The site on methylmalonyl-CoA epimerase poses a mixed chemical problem: a binder must cover a nonpolar patch while also meeting acidic loops, basic side chains and glycine-rich stretches of backbone. The starting design is an 84-residue helical minibinder. All structures and changes in binding described here are computed predictions, not measurements.

Target sequence: MIKKVHHIAVVVKDLDEALQLYDNLFGAKPSKIETLPEQGVKAALLPMAEGGEIELLEPIDPQGGVAKFLESKGEGIHHVCLETDNVDQELCTLADKGVQLIDKQGRPGLAGKVGFVHPKSTKGVLFELAQKV

Starting binder: GKKEERKFFKRRKKKIKKEIKELKKLKKKGDKKGAKKQKKKVLYSLIFLKFRLLALVLGYDDDEVDFYIEMYPELYDDYDDAIN

Modelled complex:
């Protein structure tokens, strides 16, 4: 079962500039800023008052996937993460509906088990399904 | 271009396969601390390659992407075999 939107990841050119902009516009403040070399980014987590987060990603490794996204697509939404209690079951259900998958089963991620859904079947949105372990 | 991306993925696939082979070797020797460290190293390399694949998914029309998507599960199967 899909439980909630866990986060929306947004790629930006300059994290400090984006943090200032989002604070000015929305009063959104980071709860955490960290460097994630395995993703090639510097990241800031902006929690919403009633749940959910905006995750701002600045590429720091030109060979990383976020840098390549920025080169080809510019700044903007990278993916939407949906929390589920069973990622394998959700992926199986999507496959039975004819949805194209990037991951046919849950894979280990940093925060638990994850699977990505190909945007071709979802109006161009990259969905991540995440199961906390 | 496409040729450069195929070379990148091929090099990274080879690198990850070597890292998995080292993990299996450490487990066979009973080196629990070394195996734990190597398991994390393999996981980080897999995540890095996944994000490069996601860039292709988001930036390309799907025929080329299907080629790369089919190549990636082999690495996860090898990793899963090594940790279980």
């Amino acid at each position: 079962m899909i439980k909630k939107v866990h986060h929306i990841a947004v790629v930006v050119k300059d994290l400090d500039e984006a943090l200032q902009l989002y604070d000015n516009l929305f009063g959104a403040k980071p709860s955490k800023i960290e460097t994630l070399p395995e993703q090639g980014v510097k990241a800031a987590l902006l929690p919403m008052a009633e749940g959910g987060e905006i995750e701002l990603l600045e590429p720091i490794d030109p060979q990383g996937g976020v840098a390549k996204f920025l080169e080809s697509k510019g700044e903007g939404i990278h993916h939407v993460c949906l929390e589920t209690d069973n990622v394998d079951q959700e992926l199986c259900t999507l496959a039975d509906k004819g949805v194209q998958l990037i991951d046919k089963q849950g894979r280990p991620g940093l925060a638990g088990k994850v699977g990505f859904v190909h945007p071709k079947s979802t109006k161009g949105v990259l969905f991540e399904l995440a199961q906390k372990v | 271009g496409k040729k450069e991306e195929r070379k990148f993925f091929k090099r990274r696939k080879k690198k990850i396969k070597k890292e998995i082979k080292e993990l299996k070797k450490l487990k066979k020797k009973g080196d629990k601390k070394g195996a734990k460290k190597q398991k994390k190293k393999v996981l980080y390399s897999l995540i890095f390659l996944k994000f490069r694949l996601l860039a292709l998914v988001l930036g390309y029309d799907d025929d080329e992407v299907d080629f790369y998507i089919e190549m990636y599960p082999e690495l996860y199967d090898d990793y899963d075999d090594a940790i279980n």

The binder's second helix makes most of the contacts. Its L54, V57 and L58 cover a patch that includes the target's F69, I102, F116 and L126, while the third helix reaches the target's R107 and P108. Each design mutates the binder and is compared with the incumbent, the best design so far.

## Design 1: positions 44 and 52

Y44→K/R52→K is predicted to be very harmful. In the incumbent, Y44 lies against the target's E38 and L110, and R52 hydrogen-bonds to the backbone of the target's Q63. Lysine offers neither an aromatic face nor arginine's spread of hydrogen-bond donors, but the variant cannot be placed reliably, and either mutation could be responsible.

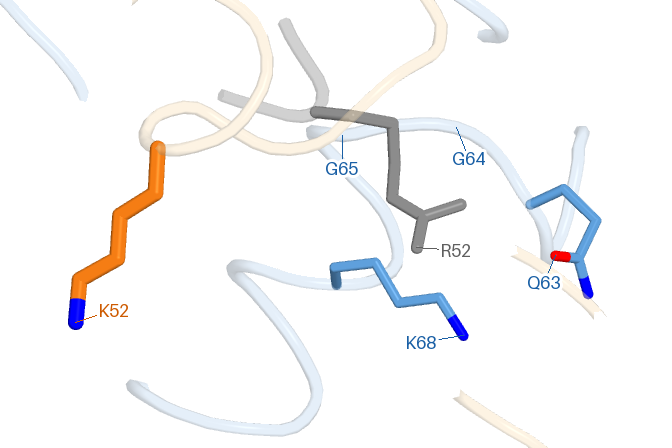
R52→K overlaid on the incumbent's pose near target Q63, G64, G65 and K68, with the old side chain gray, the new one orange and target residues blue. Here and below, any dashes link polar atoms that lie close in one sampled model; a bond that most other predictions lack is treated as absent in the text.

## Design 2: position 62

D62→G is also predicted to do great harm. This loop aspartate forms a salt bridge with the target's K120, and without it no dependable binding mode emerges. Glycine removes the charge and may also loosen the link between the second and third helices.

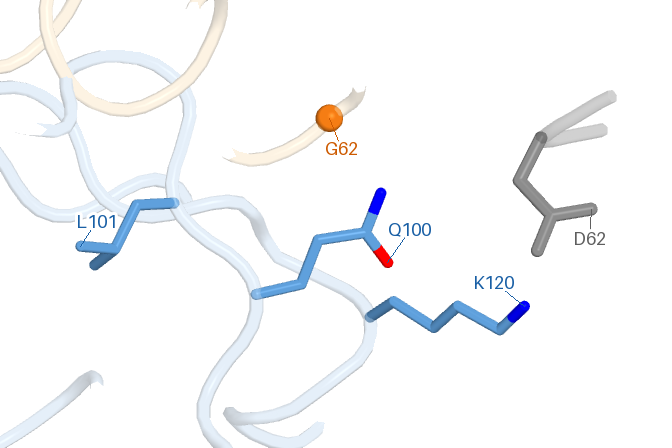
D62→G overlaid on the incumbent's pose, with target Q100, L101 and K120.

## Design 3: position 47

For I47→Y, the predicted effect is strongly harmful. Isoleucine fits against the target's Q39 and L110, whereas tyrosine meets its E38, G109 and V114. The larger ring finds new neighbors, but probably fits less well than the compact branched side chain.

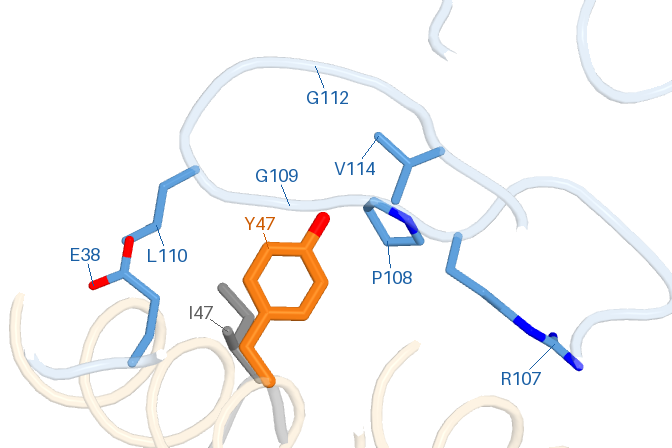
I47→Y among target E38, G109, L110 and V114.

## Design 4: position 51

F51→G is predicted to be helpful, and this design becomes the incumbent. Phenylalanine rests on the target's H78, while glycine only grazes its G65. Next door, binder R52 gains a further hydrogen bond to the target's Q63. Glycine usually costs helix stability, so the benefit may come from removing bulk that keeps the helix from settling.

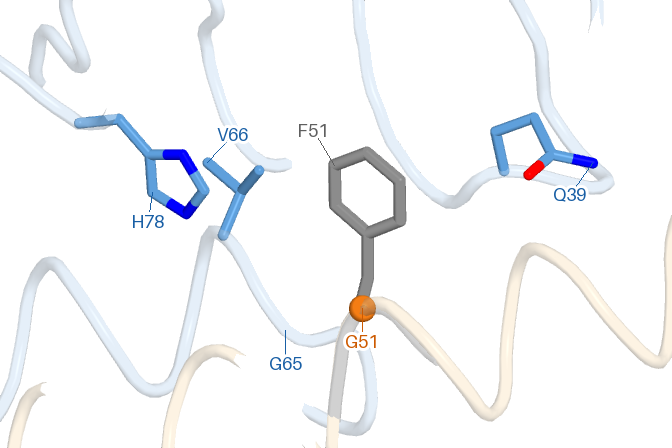
F51→G beside target Q39, G65, V66 and H78.

## Design 5: positions 44 and 48

Y44→L/F48→T comes out as harmful in the prediction. Leucine keeps contact with the target's E38 but loses its L110. Threonine trades the ring's packing on target Q39, D61, Q63 and G64 for a hydrogen bond to the E38 backbone, and binder R52 loses its newly gained bond. The smaller side chains may cover too little surface.

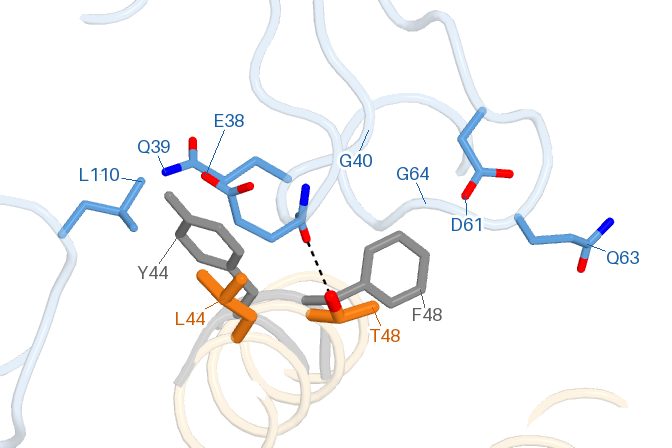
Y44→L/F48→T with target E38, Q39, D61, Q63, G64 and L110.

## Design 6: positions 50 and 76

Together, K50→Q/Y76→F are predicted to be harmful. Glutamine reduces the salt bridge with the target's D103 to a neutral hydrogen bond, although it adds packing on target R107 and F116. Phenylalanine keeps tyrosine's contacts with target R107 and P108. The lost charge is a plausible cause, but it is not tested alone.

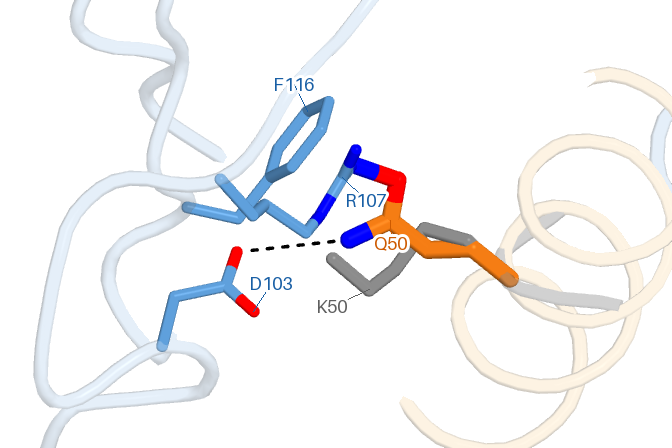
K50→Q near target D103, R107 and F116.

## Design 7: positions 73 and 80

P73→N/D80→V is predicted to be very helpful, and both mutations join G51 in the new incumbent. Proline scarcely reaches the target's R107. Asparagine hydrogen-bonds to that arginine and to the backbone of target I102 and K104. Binder Y72 gains a hydrogen bond to the target's D103, and binder K50 adds packing on target D103 and F116, though some packing is lost elsewhere.

An amide suits exposed backbone because it can both donate and accept hydrogen bonds, and removing proline may relax the third helix. Position 80 has no lasting target contact before or after, but the two contributions are not separated.

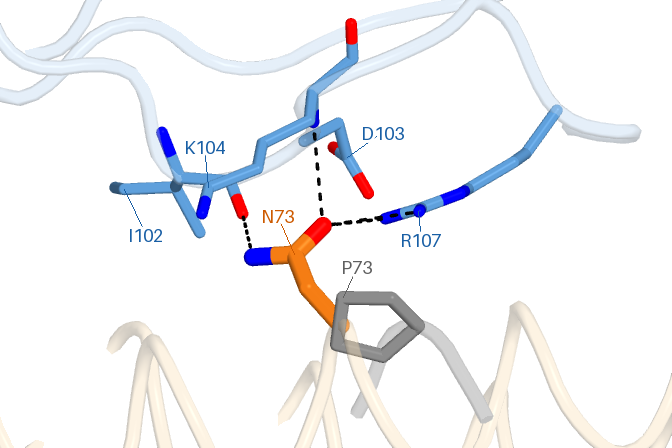
P73→N alongside target I102, D103, K104 and R107.

## Design 8: positions 48 and 69

The prediction for F48→L/I69→A is severely harmful. Binder F48 covers the target's D61, Q63 and G64 and shares a backbone hydrogen bond with its E38. Leucine loses the bond and only skims that surface. Alanine, meanwhile, gives up I69's contact with the target's I102, so packing thins on both helices.

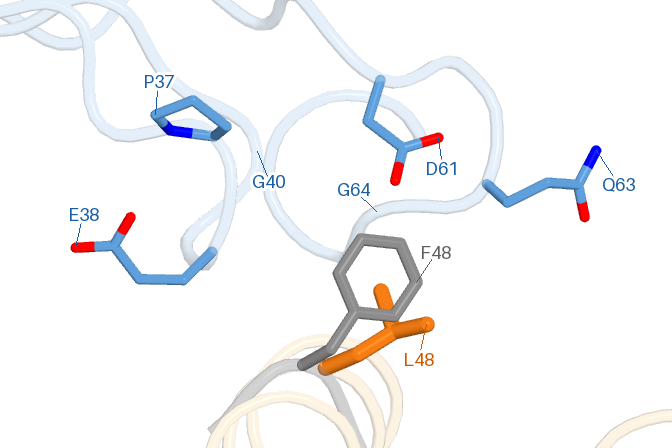
F48→L facing target E38, D61, Q63 and G64.

## Design 9: positions 48 and 76

F48→R/Y76→F is predicted to be harmful. Arginine might seem suited to the target's acidic E38 and D61, yet it only brushes them, with no salt bridge to replace the ring's packing. F76 touches the target's P108 as well as R107, while binder Y72 loses its hydrogen bond to that arginine.

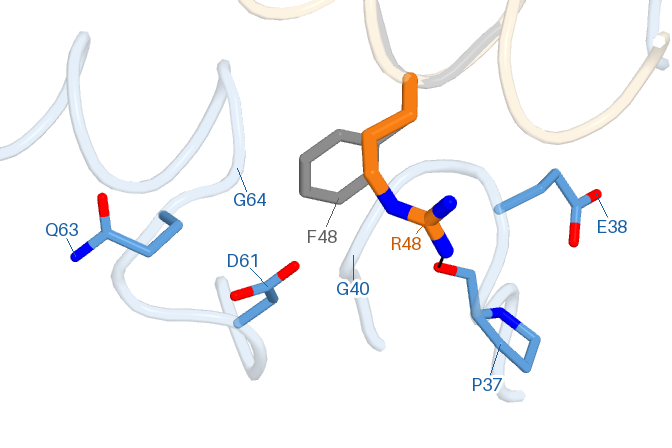
F48→R with target P37, E38, D61, Q63 and G64.

## Design 10: positions 44 and 72

A harmful effect is predicted for Y44→R/Y72→K. R44 still lies against the target's E38. Y72 packs against and hydrogen-bonds to both target D103 and R107, whereas lysine pairs with D103 and bonds to the target's I102 backbone but brings positive charge close to R107. Binder N73 also loses its bond to target K104. These costs may outweigh the new interactions.

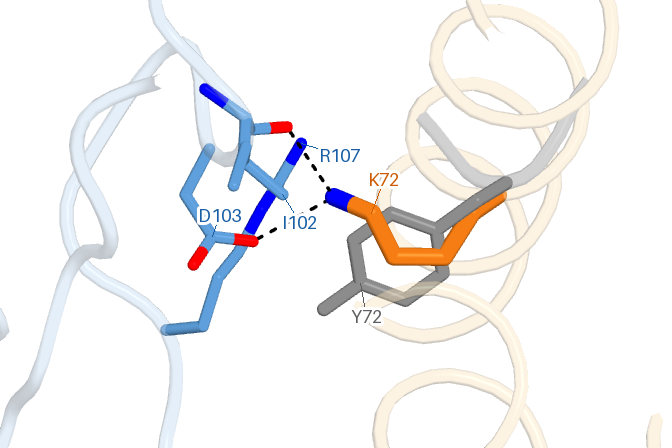
Y72→K beside target I102, D103 and R107.

## Design 11: position 73

N73→Y is predicted to be harmful. Asparagine's hydrogen bonds to the target's I102, K104 and R107 give way to a bond to the backbone of its L101, and binder Y72 loses its hold on R107. A short amide appears to fit this loop better than a long aromatic side chain.

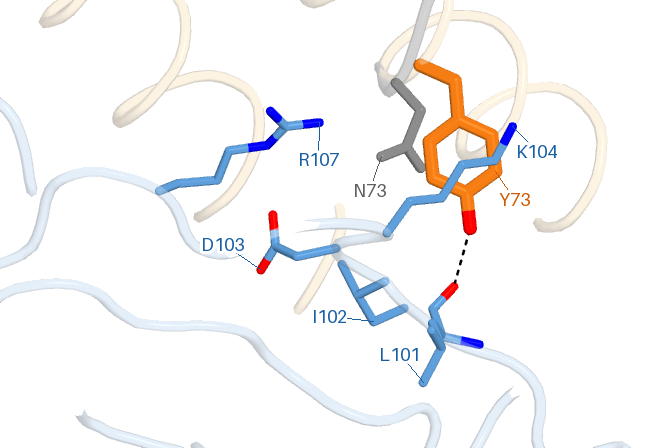
N73→Y along target L101, I102, K104 and R107.

## Design 12: position 76

On its own, Y76→F is predicted to be harmless but no better, so the incumbent stays. The ring keeps the target's R107 and adds its P108. Binder Y72 lets go of R107 as binder D77 forms a salbridge with it. The hydroxyl seems dispensable, which points to F48→R as the liability in design 9.

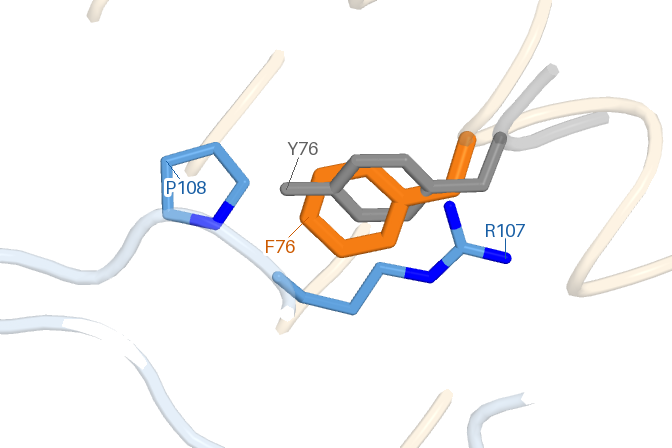
Y76→F against target R107 and P108.

## Design 13: position 72

Y72→S leaves predicted binding essentially unchanged and is not kept. Serine loses tyrosine's contacts with the target's D103 but still hydrogen-bonds to its R107, while binder Y76 adds packing on target Q105 and P108. These adjustments may compensate for the missing ring.

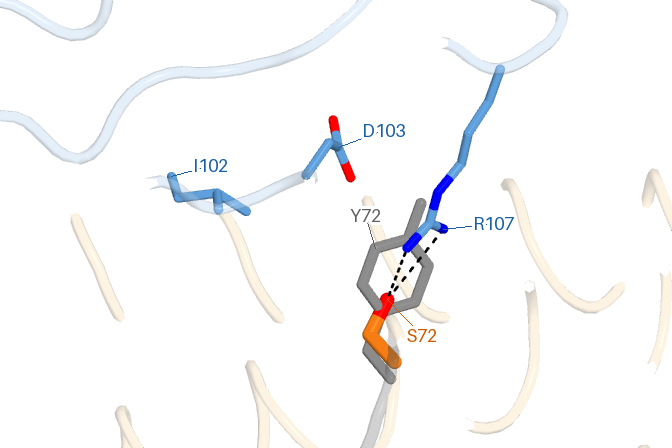
Y72→S near target I102, D103 and R107.

## Design 14: positions 61 and 72

D61→V/Y72→H is harmful by prediction. Valine removes the binder loop's marginal contact between position 61 and the target's K120. Histidine keeps a hydrogen bond to target D103 and touches target I102, but no longer engages target R107. Either that loss or the removal of negative charge near K120 could matter.

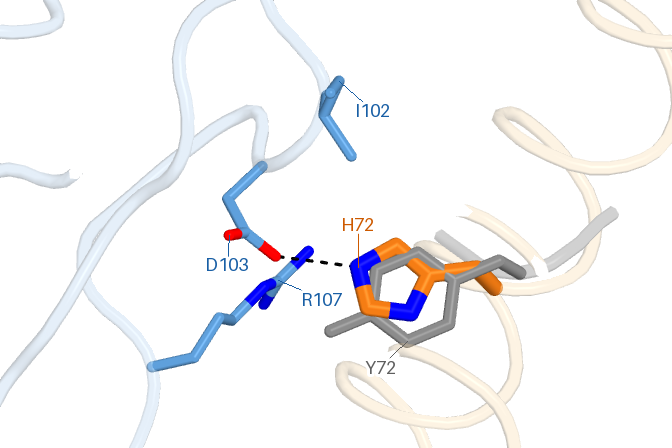
Y72→H with target I102, D103 and R107.

## Design 15: positions 50 and 72

K50→D/Y72→Q is predicted to be highly harmful. Aspartate pairs with the target's R107 but puts negative charge beside its D103, lysine's former partner. Q72 retains only a hydrogen bond to D103, and binder N73 loses its bond to R107. Repulsion is a reasonable inference, consistent with the milder harm in design 6, though both designs carry a second mutation.

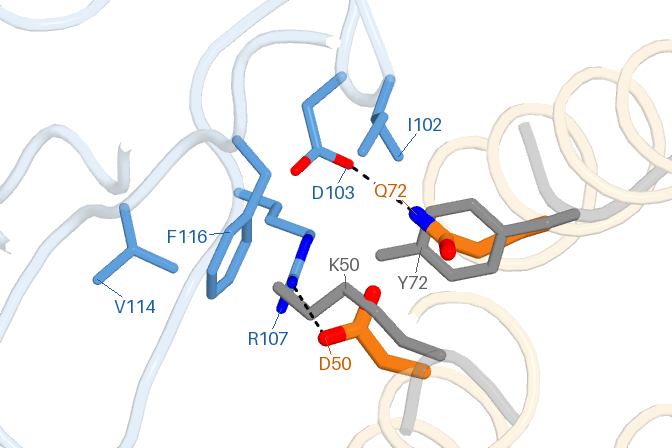
K50→D/Y72→Q among target I102, D103, R107 and F116.

## Design 16: positions 66 and 76

D66→T/Y76→A is predicted to be harmless, without displacing the incumbent. Threonine loses aspartate's hydrogen bond to the target's Q100, while alanine still touches its R107. As in design 12, binder Y72 releases R107 and binder D77 pairs with it, which may offset the losses.

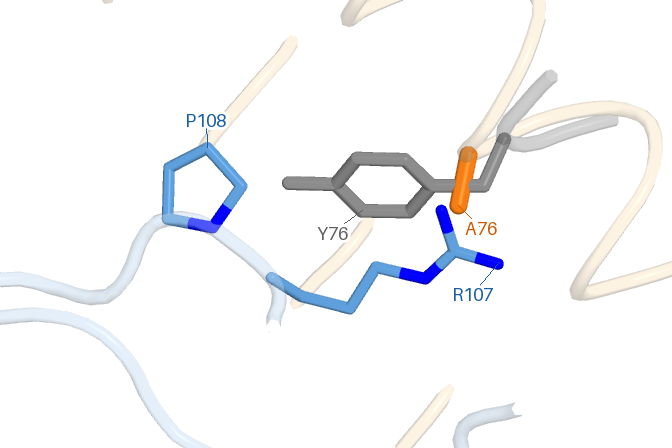
Y76→A next to target R107 and P108.

## Design 17: positions 1 and 13

The predicted effect of G1→S/K13→R is neutral, and neither mutation is carried forward. These positions, at the N-terminus and in the first helix, make no persistent contact with the target. Binder K50 loses some packing on the target's D103 at no evident cost.

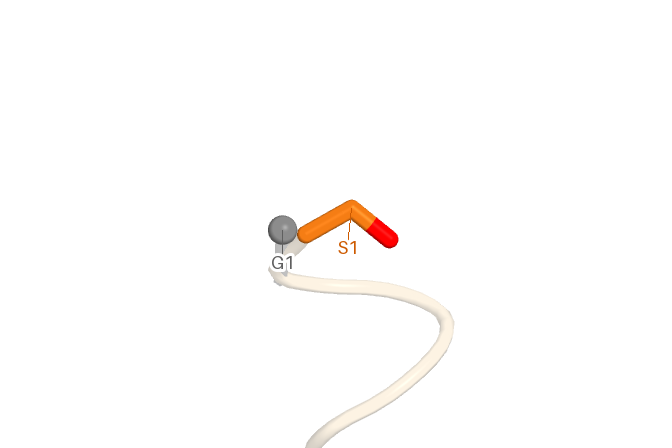
G1→S, with no target residue close enough to draw.

## Design 18: position 71

M71→L is likewise predicted to be harmless, and the incumbent stands. Neither side chain engages the target steadily from this third-helix position, so exchanging one nonpolar residue for another presumably changes little.

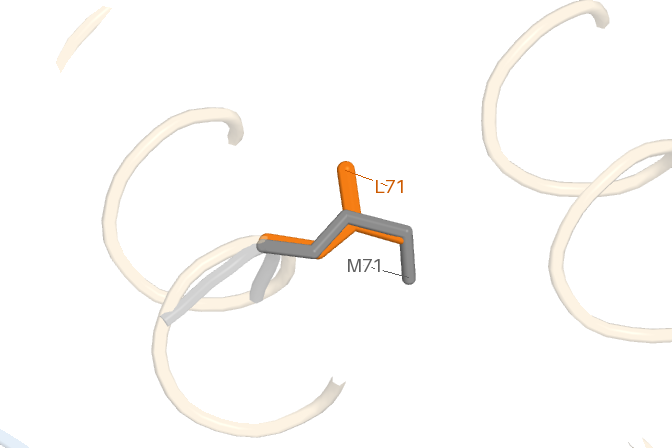
M71→L, with no target residue within drawing range.

## Design 19: positions 52 and 69

R52→P/I69→A is predicted to be very harmful. In the incumbent, R52 hydrogen-bonds to the target's Q63 and lies along its G64, G65 and K68, while I69 touches the target's I102. The variant has no trustworthy placement. Proline probably distorts the main binding helix, but I69→A, shared with design 8, may also contribute.

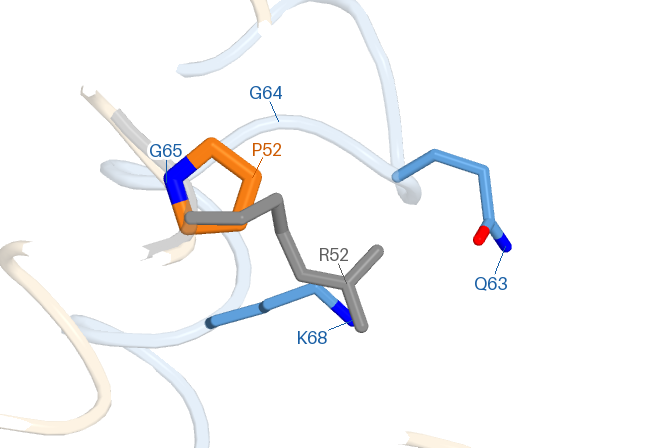
R52→P overlaid on the incumbent's pose, with target Q63, G64, G65 and K68.

## The resulting binder

The best overall is design 7, which carries F51→G/P73→N/D80→V and is predicted to bind far better than the starting design.

Final binder: GKKEERKFFKRRKKKIKKEIKELKKLKKKGDKKGAKKQKKKVLYSLIFLKGRLLALVLGYDDDEVDFYIEMYNELYDDYVDAIN

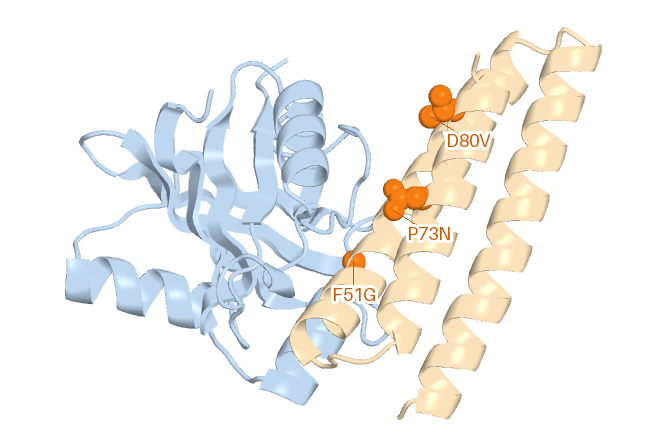
The final complex, with the target pale blue, the binder pale orange and side chains that differ from the start as orange spheres.

## What the target wants

The predictions favor a second helix whose L53, L54, V57 and L58 cover the target's nonpolar patch, although these positions are never varied. Along that helix they prefer isoleucine to tyrosine at 47, phenylalanine at 48, and glycine to a bulky ring at 51. Paired mutations also support keeping tyrosine at 44, a positive charge at 50 for the target's D103, and arginine at 52 for its Q63.

On the third helix, the favored design has asparagine at 73 to bond with the backbone of target I102 and K104, and isoleucine at 69 against I102. Position 72 accepts tyrosine or serine, both of which hydrogen-bond to the target's R107. Positions 66 and 76 tolerate the changes tried, as do 1, 13 and 71.

The predictions argue against glycine in place of binder D62. With less certainty, because the mutations come in pairs, they also argue against proline within the main binding helix and against like charges beside the target's D103 or R107, even when the same side chain gains a salt bridge.